# Minibinder mutations against a bacterial Lon N-terminal domain-containing protein

Target sequence: MELYKSIFTTGLPRLMLPLFPLKLAVLPKEVLPLHIFEDRYKEMIAECISSDSLFGMIYREKGEFSKIGCAVKVYKTLNKYEDGKYDILIKGCYRFKIINYMKKNNLWYGDIKEIDEHYDLMDPKIFNYILDKYLKVLLSNNANQNIQDELNKSISFDFTKNLIIPTQIKQEFLELDDEFSRMKYIEKFLDTILNSDNNTMNLSIKDKILN

Starting binder, 64 residues: MSEDEERLYRQLFSLMNKLSKAEEDGDKEKVIDVVREIKRFVRKNGMYEYIGDVDYILELFLNQ

Modelled complex:
């Protein structure tokens, strides 16, 4: 479903967030590397750095924007190249719903609404049950983990770190409305990995991501 | 962010700049070779969540 393009693209941006459309889902709290090499994004990133302002990461495939994206900040600039390229780390700040979007000067802008997050305390028994499954999956994948970081998890968006997740599944996770739904989704994903006995499924996911 | 983590990001970025240079040069063979090199690096170091940038650059190449 294509998002409805605003009939007001020329005259009424209430909160217009510059958008970086990719086949990439970014979660709140997530830190990711981003190599900036296209001229339009060089200028956008320079502006974000100088103004300490955010931009929106939005999943896009075949011209279709997803409805939910993640506003991110430039967390750290590792390199600025002489030709204006950047190597940056971005950090997910908040989810947003895209209301309308427009293209101006070869750059997409979104009229967005910040999603107000409510991270209800989960029953510790249920939380620890899901944490145990997460740790089992990490161990089966021979992940080199900082155990203290894994014990410090507190919200649903913490549970995707160090997992191999197809981008479409990650975007679906991002789009779930509430904490309980997201925790149930990640539990189901972990169960699928654990119950598949699961060399074939794990190899298929890894092959898709790594090819 | 730890010093080890930053070192890995810098190595990844060196490869990413090599990729974007190859794309700018229109060097199809080198784009493919560098994509493979990045994927090996990511797999070796458990950096699977960063594959999106690689796929983005590859998509730009394929859409030329």
């Amino acid at each position: 479903m294509e998002l409805y393009k605003s009939i007001f693209t020329t005259g009424l941006p209430r909160l217009m967030l510059p958008l970086f459309p990719l086949k990439l889902a970014v979660l709140p709290k997530e830190v990711l590397p981003l190599h900036i090499f296209e001229d339009r994004y060089k200028e956008m990133i320079a502006e974000c750095i100088s103004s300490d302002s955010l931009f929106g990461m939005i999943y896009r495939e075949k011209g279709e924007f997803s409805k939910i994206g993640c506003a991110v900040k430039v967390y750290k600039t590792l390199n600025k190249y002489e030709d204006g390229k950047y190597d940056i780390l971005i950090k997910g700040c908040y989810r947003f719903k895209i209301i309308n979007y427009m293209k101006k000067n070869n750059l997409w802008y979104g009229d967005i609404k910040e999603i107000d997050e409510h991270y209800d305390l989960m029953d510790p028994k249920i939380f620890n049950y899901i944490l145990d499954k997460y740790l089992k999956v990490l161990l089966s994948n021979n992940a080199n983990q900082n155990i203290q970081d894994e014990l410090n998890k507190s919200i649903s968006f913490d549970f995707t770190k160090n997992l191999i997740i197809p981008t479409q599944i990650k975007q679906e996770f991002l789009e779930l409305d509430d904490e309980f739904s997201r925790m149930k989704y990640i539990e189901k994903f972990l169960d699928t990995i654990l119950n598949s006995d699961n060399n074939t499924m794990n190899l298929s996911i890894k092959d898709k991501i790594l090819n | 962010m730890s010093e080890d983590e930053e070192r890995l990001y810098r190595q990844l970025f060196s490869l990413m700049n090599k990729l974007s240079k190859a794309e700018e040069d229109g060097d199809k063979e080198k784009v493919i070779d560098v994509v493979r090199e990045i994927k090996r690096f990511v797999r070796k170091n458990g950096m699977y969540e960063y594959i999106g940038d690689v796929d983005y650059i590859l998509e730009l190449f394929l859409n030329q």

All structures here were modeled, so every effect on binding is a prediction rather than a measurement.

## The start of helix 3

The first candidate carried E49→L in binder helix 3, where the glutamate had only grazed target L32 and N162. Its predicted grip on the target neither tightened nor loosened, and the parent was kept. The leucine found no lasting partner. The pose shifted, and new packing on target F20 and L24 may have offset losses at P33, F37 and K85.

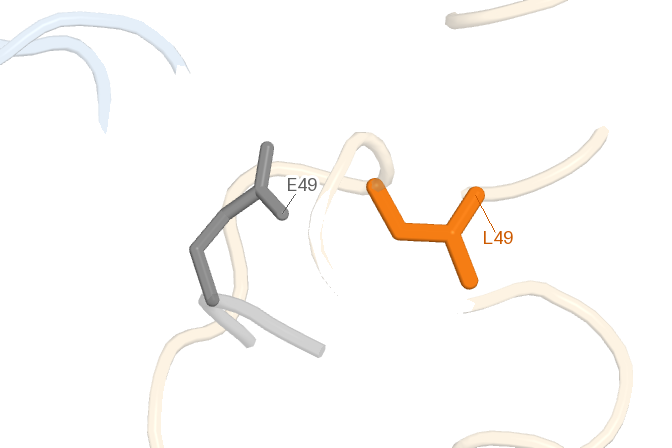
E49→L, with the old binder overlaid on the new pose, the old side chain gray and the new one orange; no target residue (blue in the close-ups) is near enough to be drawn. Here and below, any dashes link polar atoms that lie close in one sampled model; the discussion ignores those that don't recur across predictions.

## Helices 1 and 2

M16→V replaced a helix 1 methionine that lay against target H35. This candidate was predicted to bind far less avidly than the parent and was dropped. It had no reliable pose. Valine is shorter and branches close to the backbone, so it may have both fallen short of H35 and strained the helix.

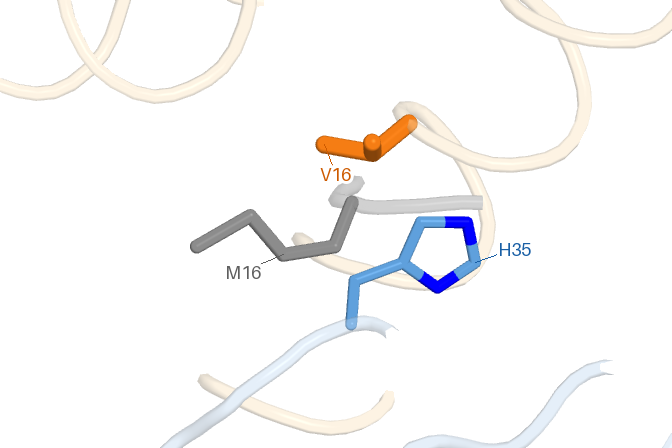
M16→V beside target H35.

E6→R reversed the charge of a helix 1 glutamate that formed a salt bridge with target K76 and rested on L78. I read the prediction as a large loss for binding. No dependable pose emerged, plausibly because an attraction to K76 had become a repulsion.

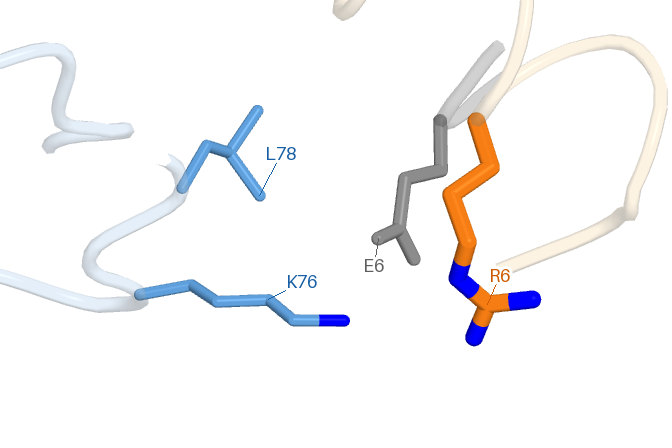
E6→R, overlaid on the parent's pose, with target K76 and L78.

The next candidate combined L12→F in helix 1 with K39→R in helix 2. The leucine had brushed target P33, and the lysine had brushed L210. With the pair, predicted binding weakened sharply. The model could not place the binder with confidence, and this candidate alone could not show which mutation was responsible.

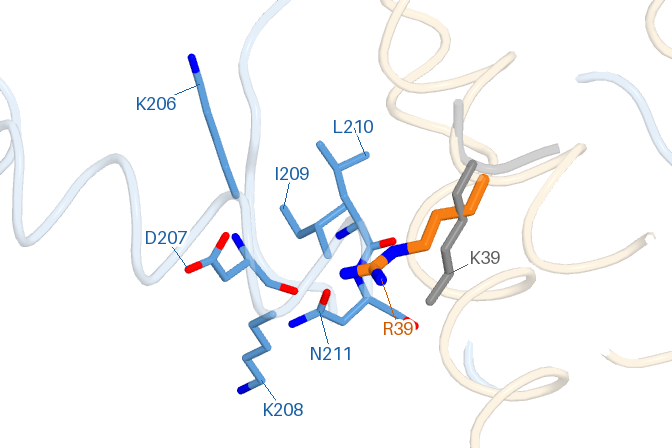
K39→R, overlaid on the parent's pose, with target residues K206 to N211.

E6→I put a hydrophobic side chain in place of the glutamate that paired with target K76 and touched L78. The computed verdict was strongly destabilizing for binding, and the pose was uncertain. Isoleucine could in principle pack on L78, but it cannot make a salt bridge. Since arginine had also failed, the negative charge seemed the likeliest requirement.

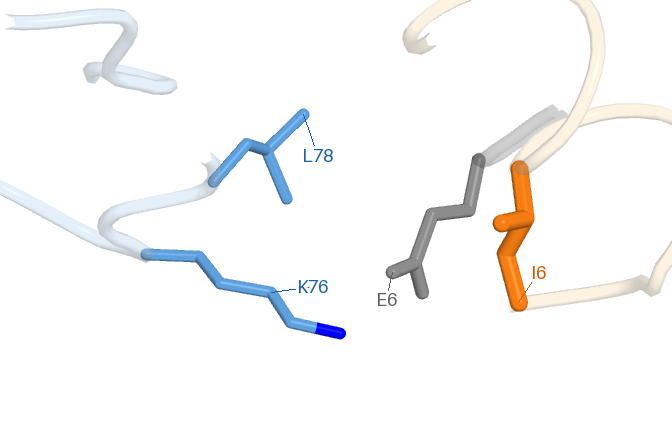
E6→I, overlaid on the parent's pose, with target K76 and L78.

F13→L changed the middle of helix 1, where the phenylalanine had spread across target P33, L34, H35, L78, D87 and L89. The modeled grip tightened, and this candidate became the parent. Leucine kept P33, L34, H35 and D87 but gave up the other two. Elsewhere, binder M1 reached target V31, binder N17 lost its hydrogen bond to target K85, and binder R10 sat near the like-charged target K76. The contacts did not explain the gain well; perhaps the smaller side chain let the helix seat more comfortably.

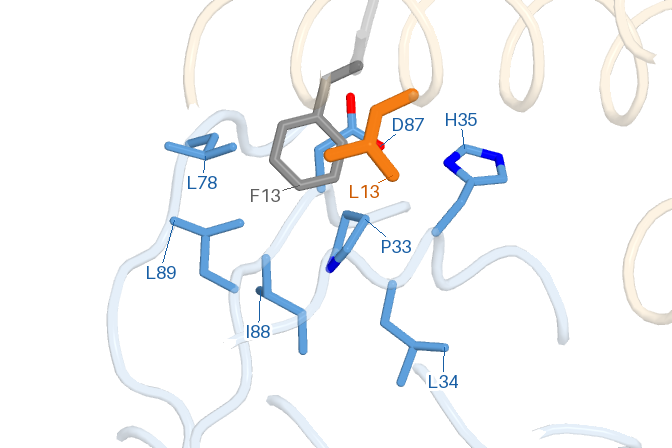
F13→L among target P33, L34, H35, L78, D87, I88 and L89.

## Helix 3 and the loop before it

G52→S added a side chain at a helix 3 glycine that barely met target K23. The candidate was expected to bind much less avidly than the parent and was set aside. It gave no trustworthy pose. There may have been no room for even a serine, or the backbone may have needed glycine's flexibility.

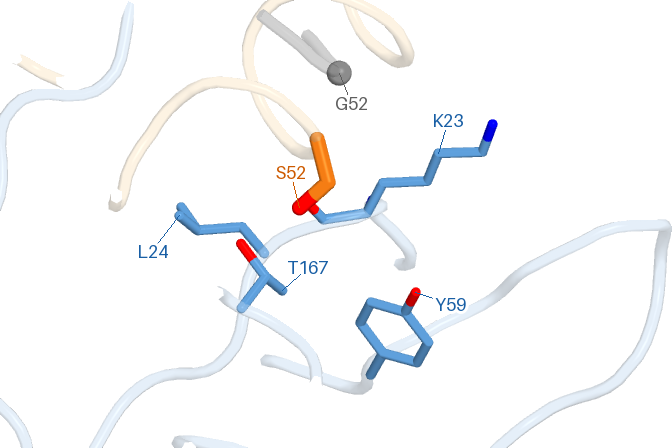
G52→S, overlaid on the parent's pose, with target K23, L24, Y59 and T167.

M47→E introduced a charge in the binder loop before helix 3, where the methionine had no persistent target contact. As I saw it, this was a major loss for predicted binding. The binder could no longer be placed reliably, which lost contacts could not account for. The methionine may have supported the binder's own fold.

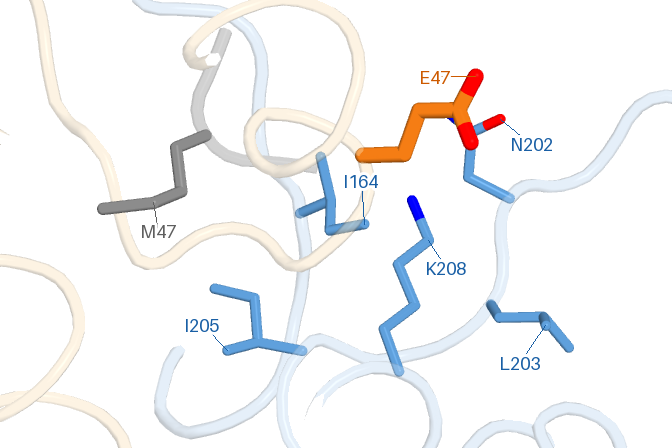
M47→E, overlaid on the parent's pose, with target I164, N202, L203, I205 and K208.

## Helix 1 along target P33 to F37

S20→V removed a binder hydroxyl; the serine had hydrogen-bonded to target H35 and K85 and sat against F37. With valine, modeled binding weakened greatly. No convincing pose was found. A valine side chain cannot form hydrogen bonds, and its extra bulk may have crowded this small polar site.

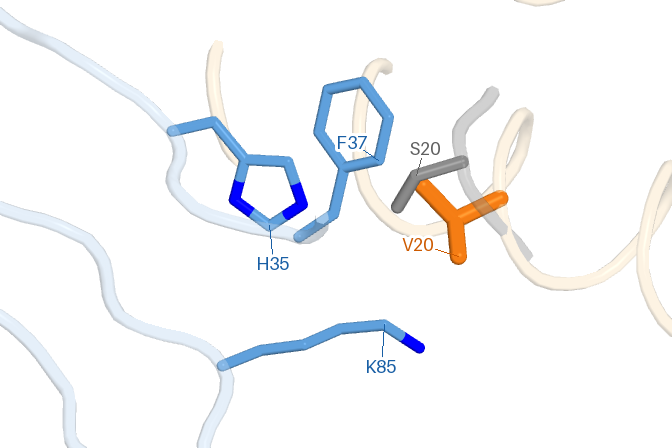
S20→V with target H35, F37 and K85.

L12→F was then made alone, at the binder leucine that skimmed target P33. The prediction came back as heavily destabilizing for binding, again without a settled pose. The ring may have been too large for the edge of the interface or for the binder's own packing. This mutation could therefore have sunk the earlier pair, leaving the effect of K39→R unknown.

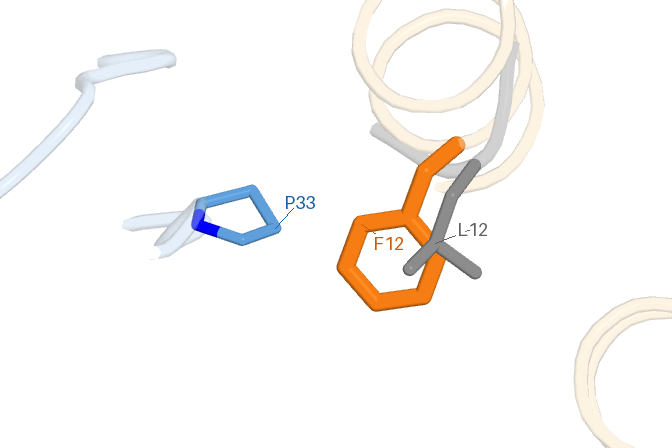
L12→F, overlaid on the parent's pose, with target P33.

Y9→F and L13→F came together in helix 1. The tyrosine had rested on target P33 and L89, and the leucine on P33, L34, H35 and D87. The predicted grip loosened considerably, so the parent stayed. F9 kept the tyrosine's partners and F13 added L78, I88 and L89, while binder M1 left target V31. Restoring F13 undid an earlier gain and probably contributed, but the missing Y9 hydroxyl may have mattered too.

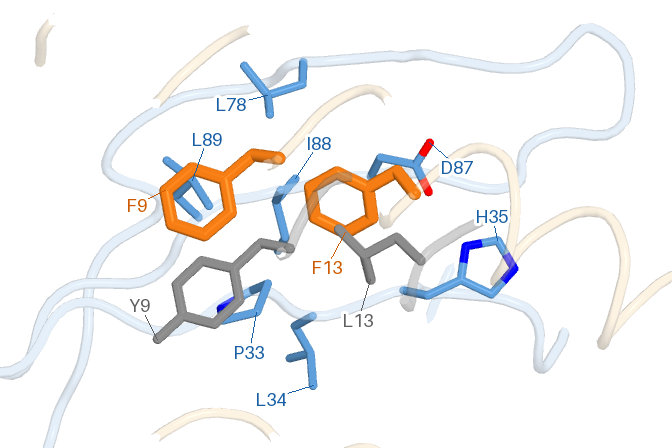
Y9→F and L13→F with target P33, L34, H35, L78, D87, I88 and L89.

## The target's strands at L34 and L78

D53→Q lengthened and neutralized a helix 3 residue that had made only glancing contact with target L22 and L24. This candidate was predicted to bind far more avidly than the parent and replaced it. Glutamine packed on target L22 and L34 and hydrogen-bonded to the backbone of P33 and H35. Its extra reach probably let the amide engage the exposed strand edge. Binder K39 also gained a hydrogen bond to the backbone of target L210, while binder Y48 and Y56 packed on target K206 and L22, respectively.

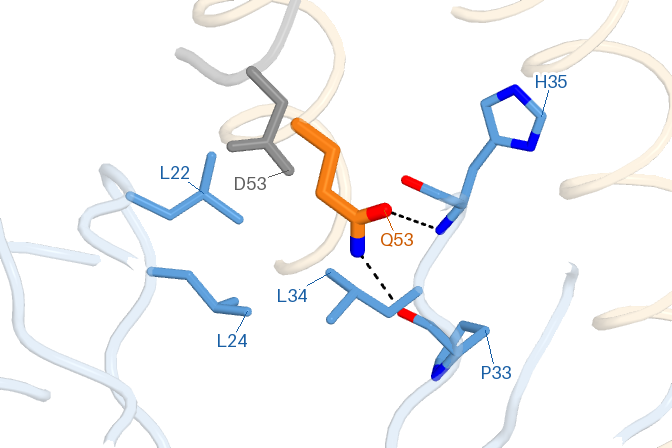
D53→Q with target L22, L24, P33, L34 and H35.

R10→W replaced a helix 1 arginine that lay on target L78 and hydrogen-bonded to its backbone, despite being close to the positive K76. I took the modeled result as a large loss for binding. Tryptophan packed on L78 and N79 but lacked the backbone bond. Binder K39 and Q53 lost their bonds to the backbone of target L210 and H35, and binder Y50 left target L32. The bulky ring may have nudged the whole binder out of position.

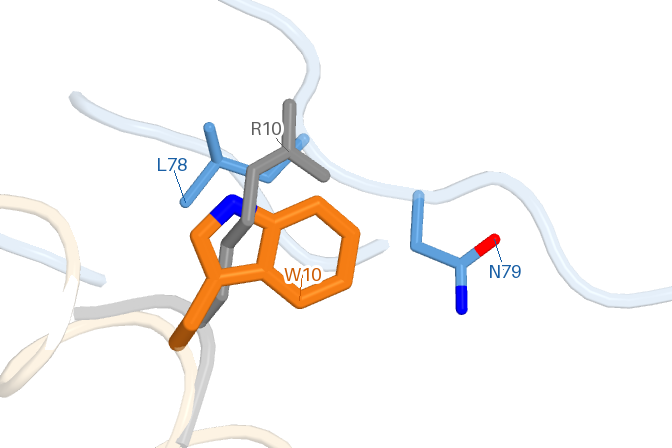
R10→W with target L78 and N79.

## Helix 3 and the neighboring helix 2

V42→I in helix 2 was paired with L60→Y in helix 3. The valine had just reached target L210, and the leucine had packed on F37. With both, predicted binding improved, and the candidate became the parent. I42 still only grazed L210, whereas Y60 covered F37 and E38. Binder F61 joined it on F37, and binder Y56 gained target F20 while losing a hydrogen bond to R40. Broader aromatic packing was a plausible cause, though neither mutation was tested alone.

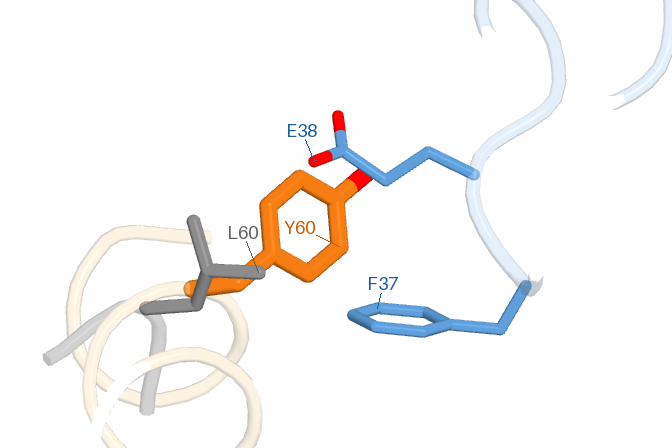
L60→Y with target F37 and E38.

Q53→E placed a charge on the binder residue that packed on target L22 and L34 and bonded to the backbone of P33 and H35. The computed verdict was neutral for binding, and glutamine was retained. Glutamate kept the packing and the H35 bond but lost the P33 bond, as expected of a carboxylate that cannot donate one. Binder Y9 gained a bond to the backbone of target V31, perhaps compensating. Set against the original aspartate, this suggested that length mattered more than charge.

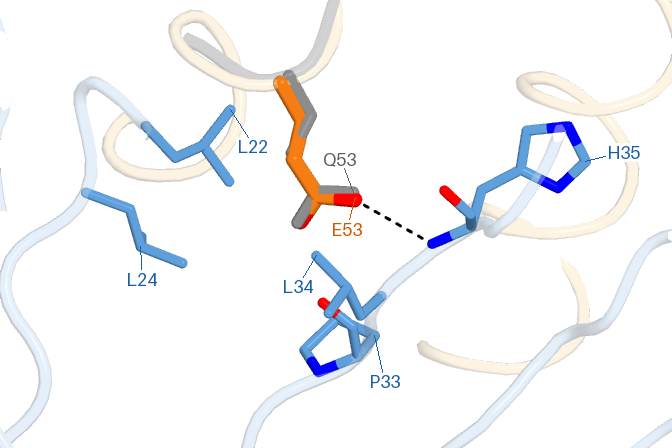
Q53→E with target L22, L24, P33, L34 and H35.

I51→V trimmed a helix 3 side chain that lay on target I209 and L210. The predicted grip stayed about the same, and the parent was kept. Valine held I209 but lost L210. That contact may have been dispensable because binder R43 and Y48 also packed on L210 in the parent.

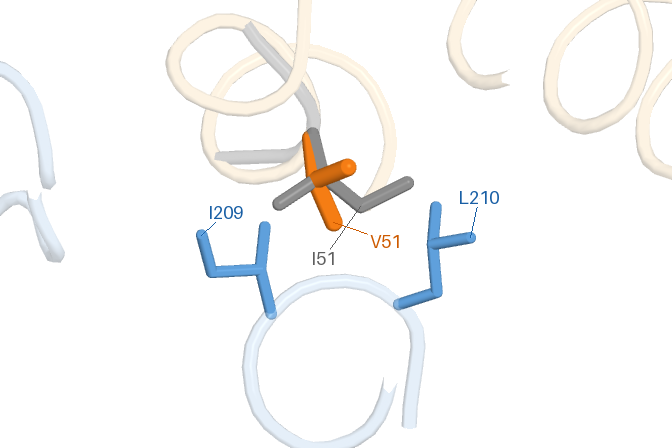
I51→V with target I209 and L210.

## What the target wants from a binder

The best design carried F13→L, V42→I, D53→Q and L60→Y. It had a confidently modeled interface and was predicted to bind far better than the starting binder.

Final sequence: MSEDEERLYRQLLSLMNKLSKAEEDGDKEKVIDVVREIKRFIRKNGMYEYIGQVDYILEYFLNQ

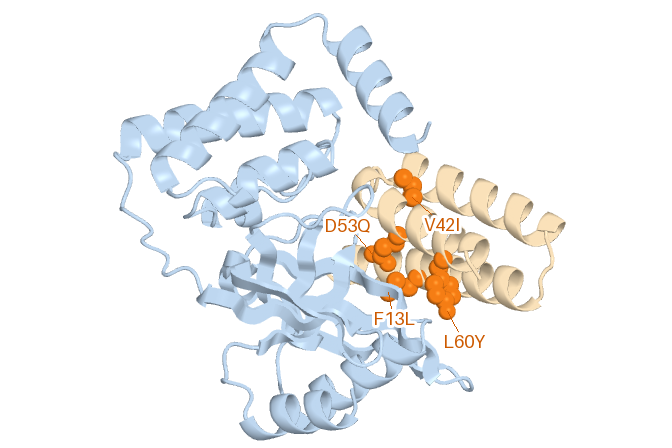
The whole final complex, with the target pale blue, the binder pale orange and the side chains that differ from the start as orange spheres.

The predictions favored a binder that held target P33 to F37 between two helices. On binder helix 1, they favored leucine over phenylalanine at 13, methionine at 16 against target H35, and a small hydroxyl at 20 for target H35 and K85. Toward the start of that helix, they favored glutamate at 6 for target K76 and arginine at 10 for the backbone of target L78.

On helix 3, binder position 53 did best with a polar side chain long enough to reach the backbone of target H35, either glutamine or glutamate. Aromatic residues at 56, 60 and 61 covered target F37, although Y60 was only tested together with I42. Position 49 tolerated leucine, and position 51 accepted either isoleucine or valine against target I209.

The models argued against removing the negative charge at binder position 6, placing valine at 16 or 20, adding large rings at 10 or 12, replacing G52 with serine, or putting glutamate at 47. More contacts did not guarantee better predicted binding, and residues that hardly touched the target were not necessarily free to change.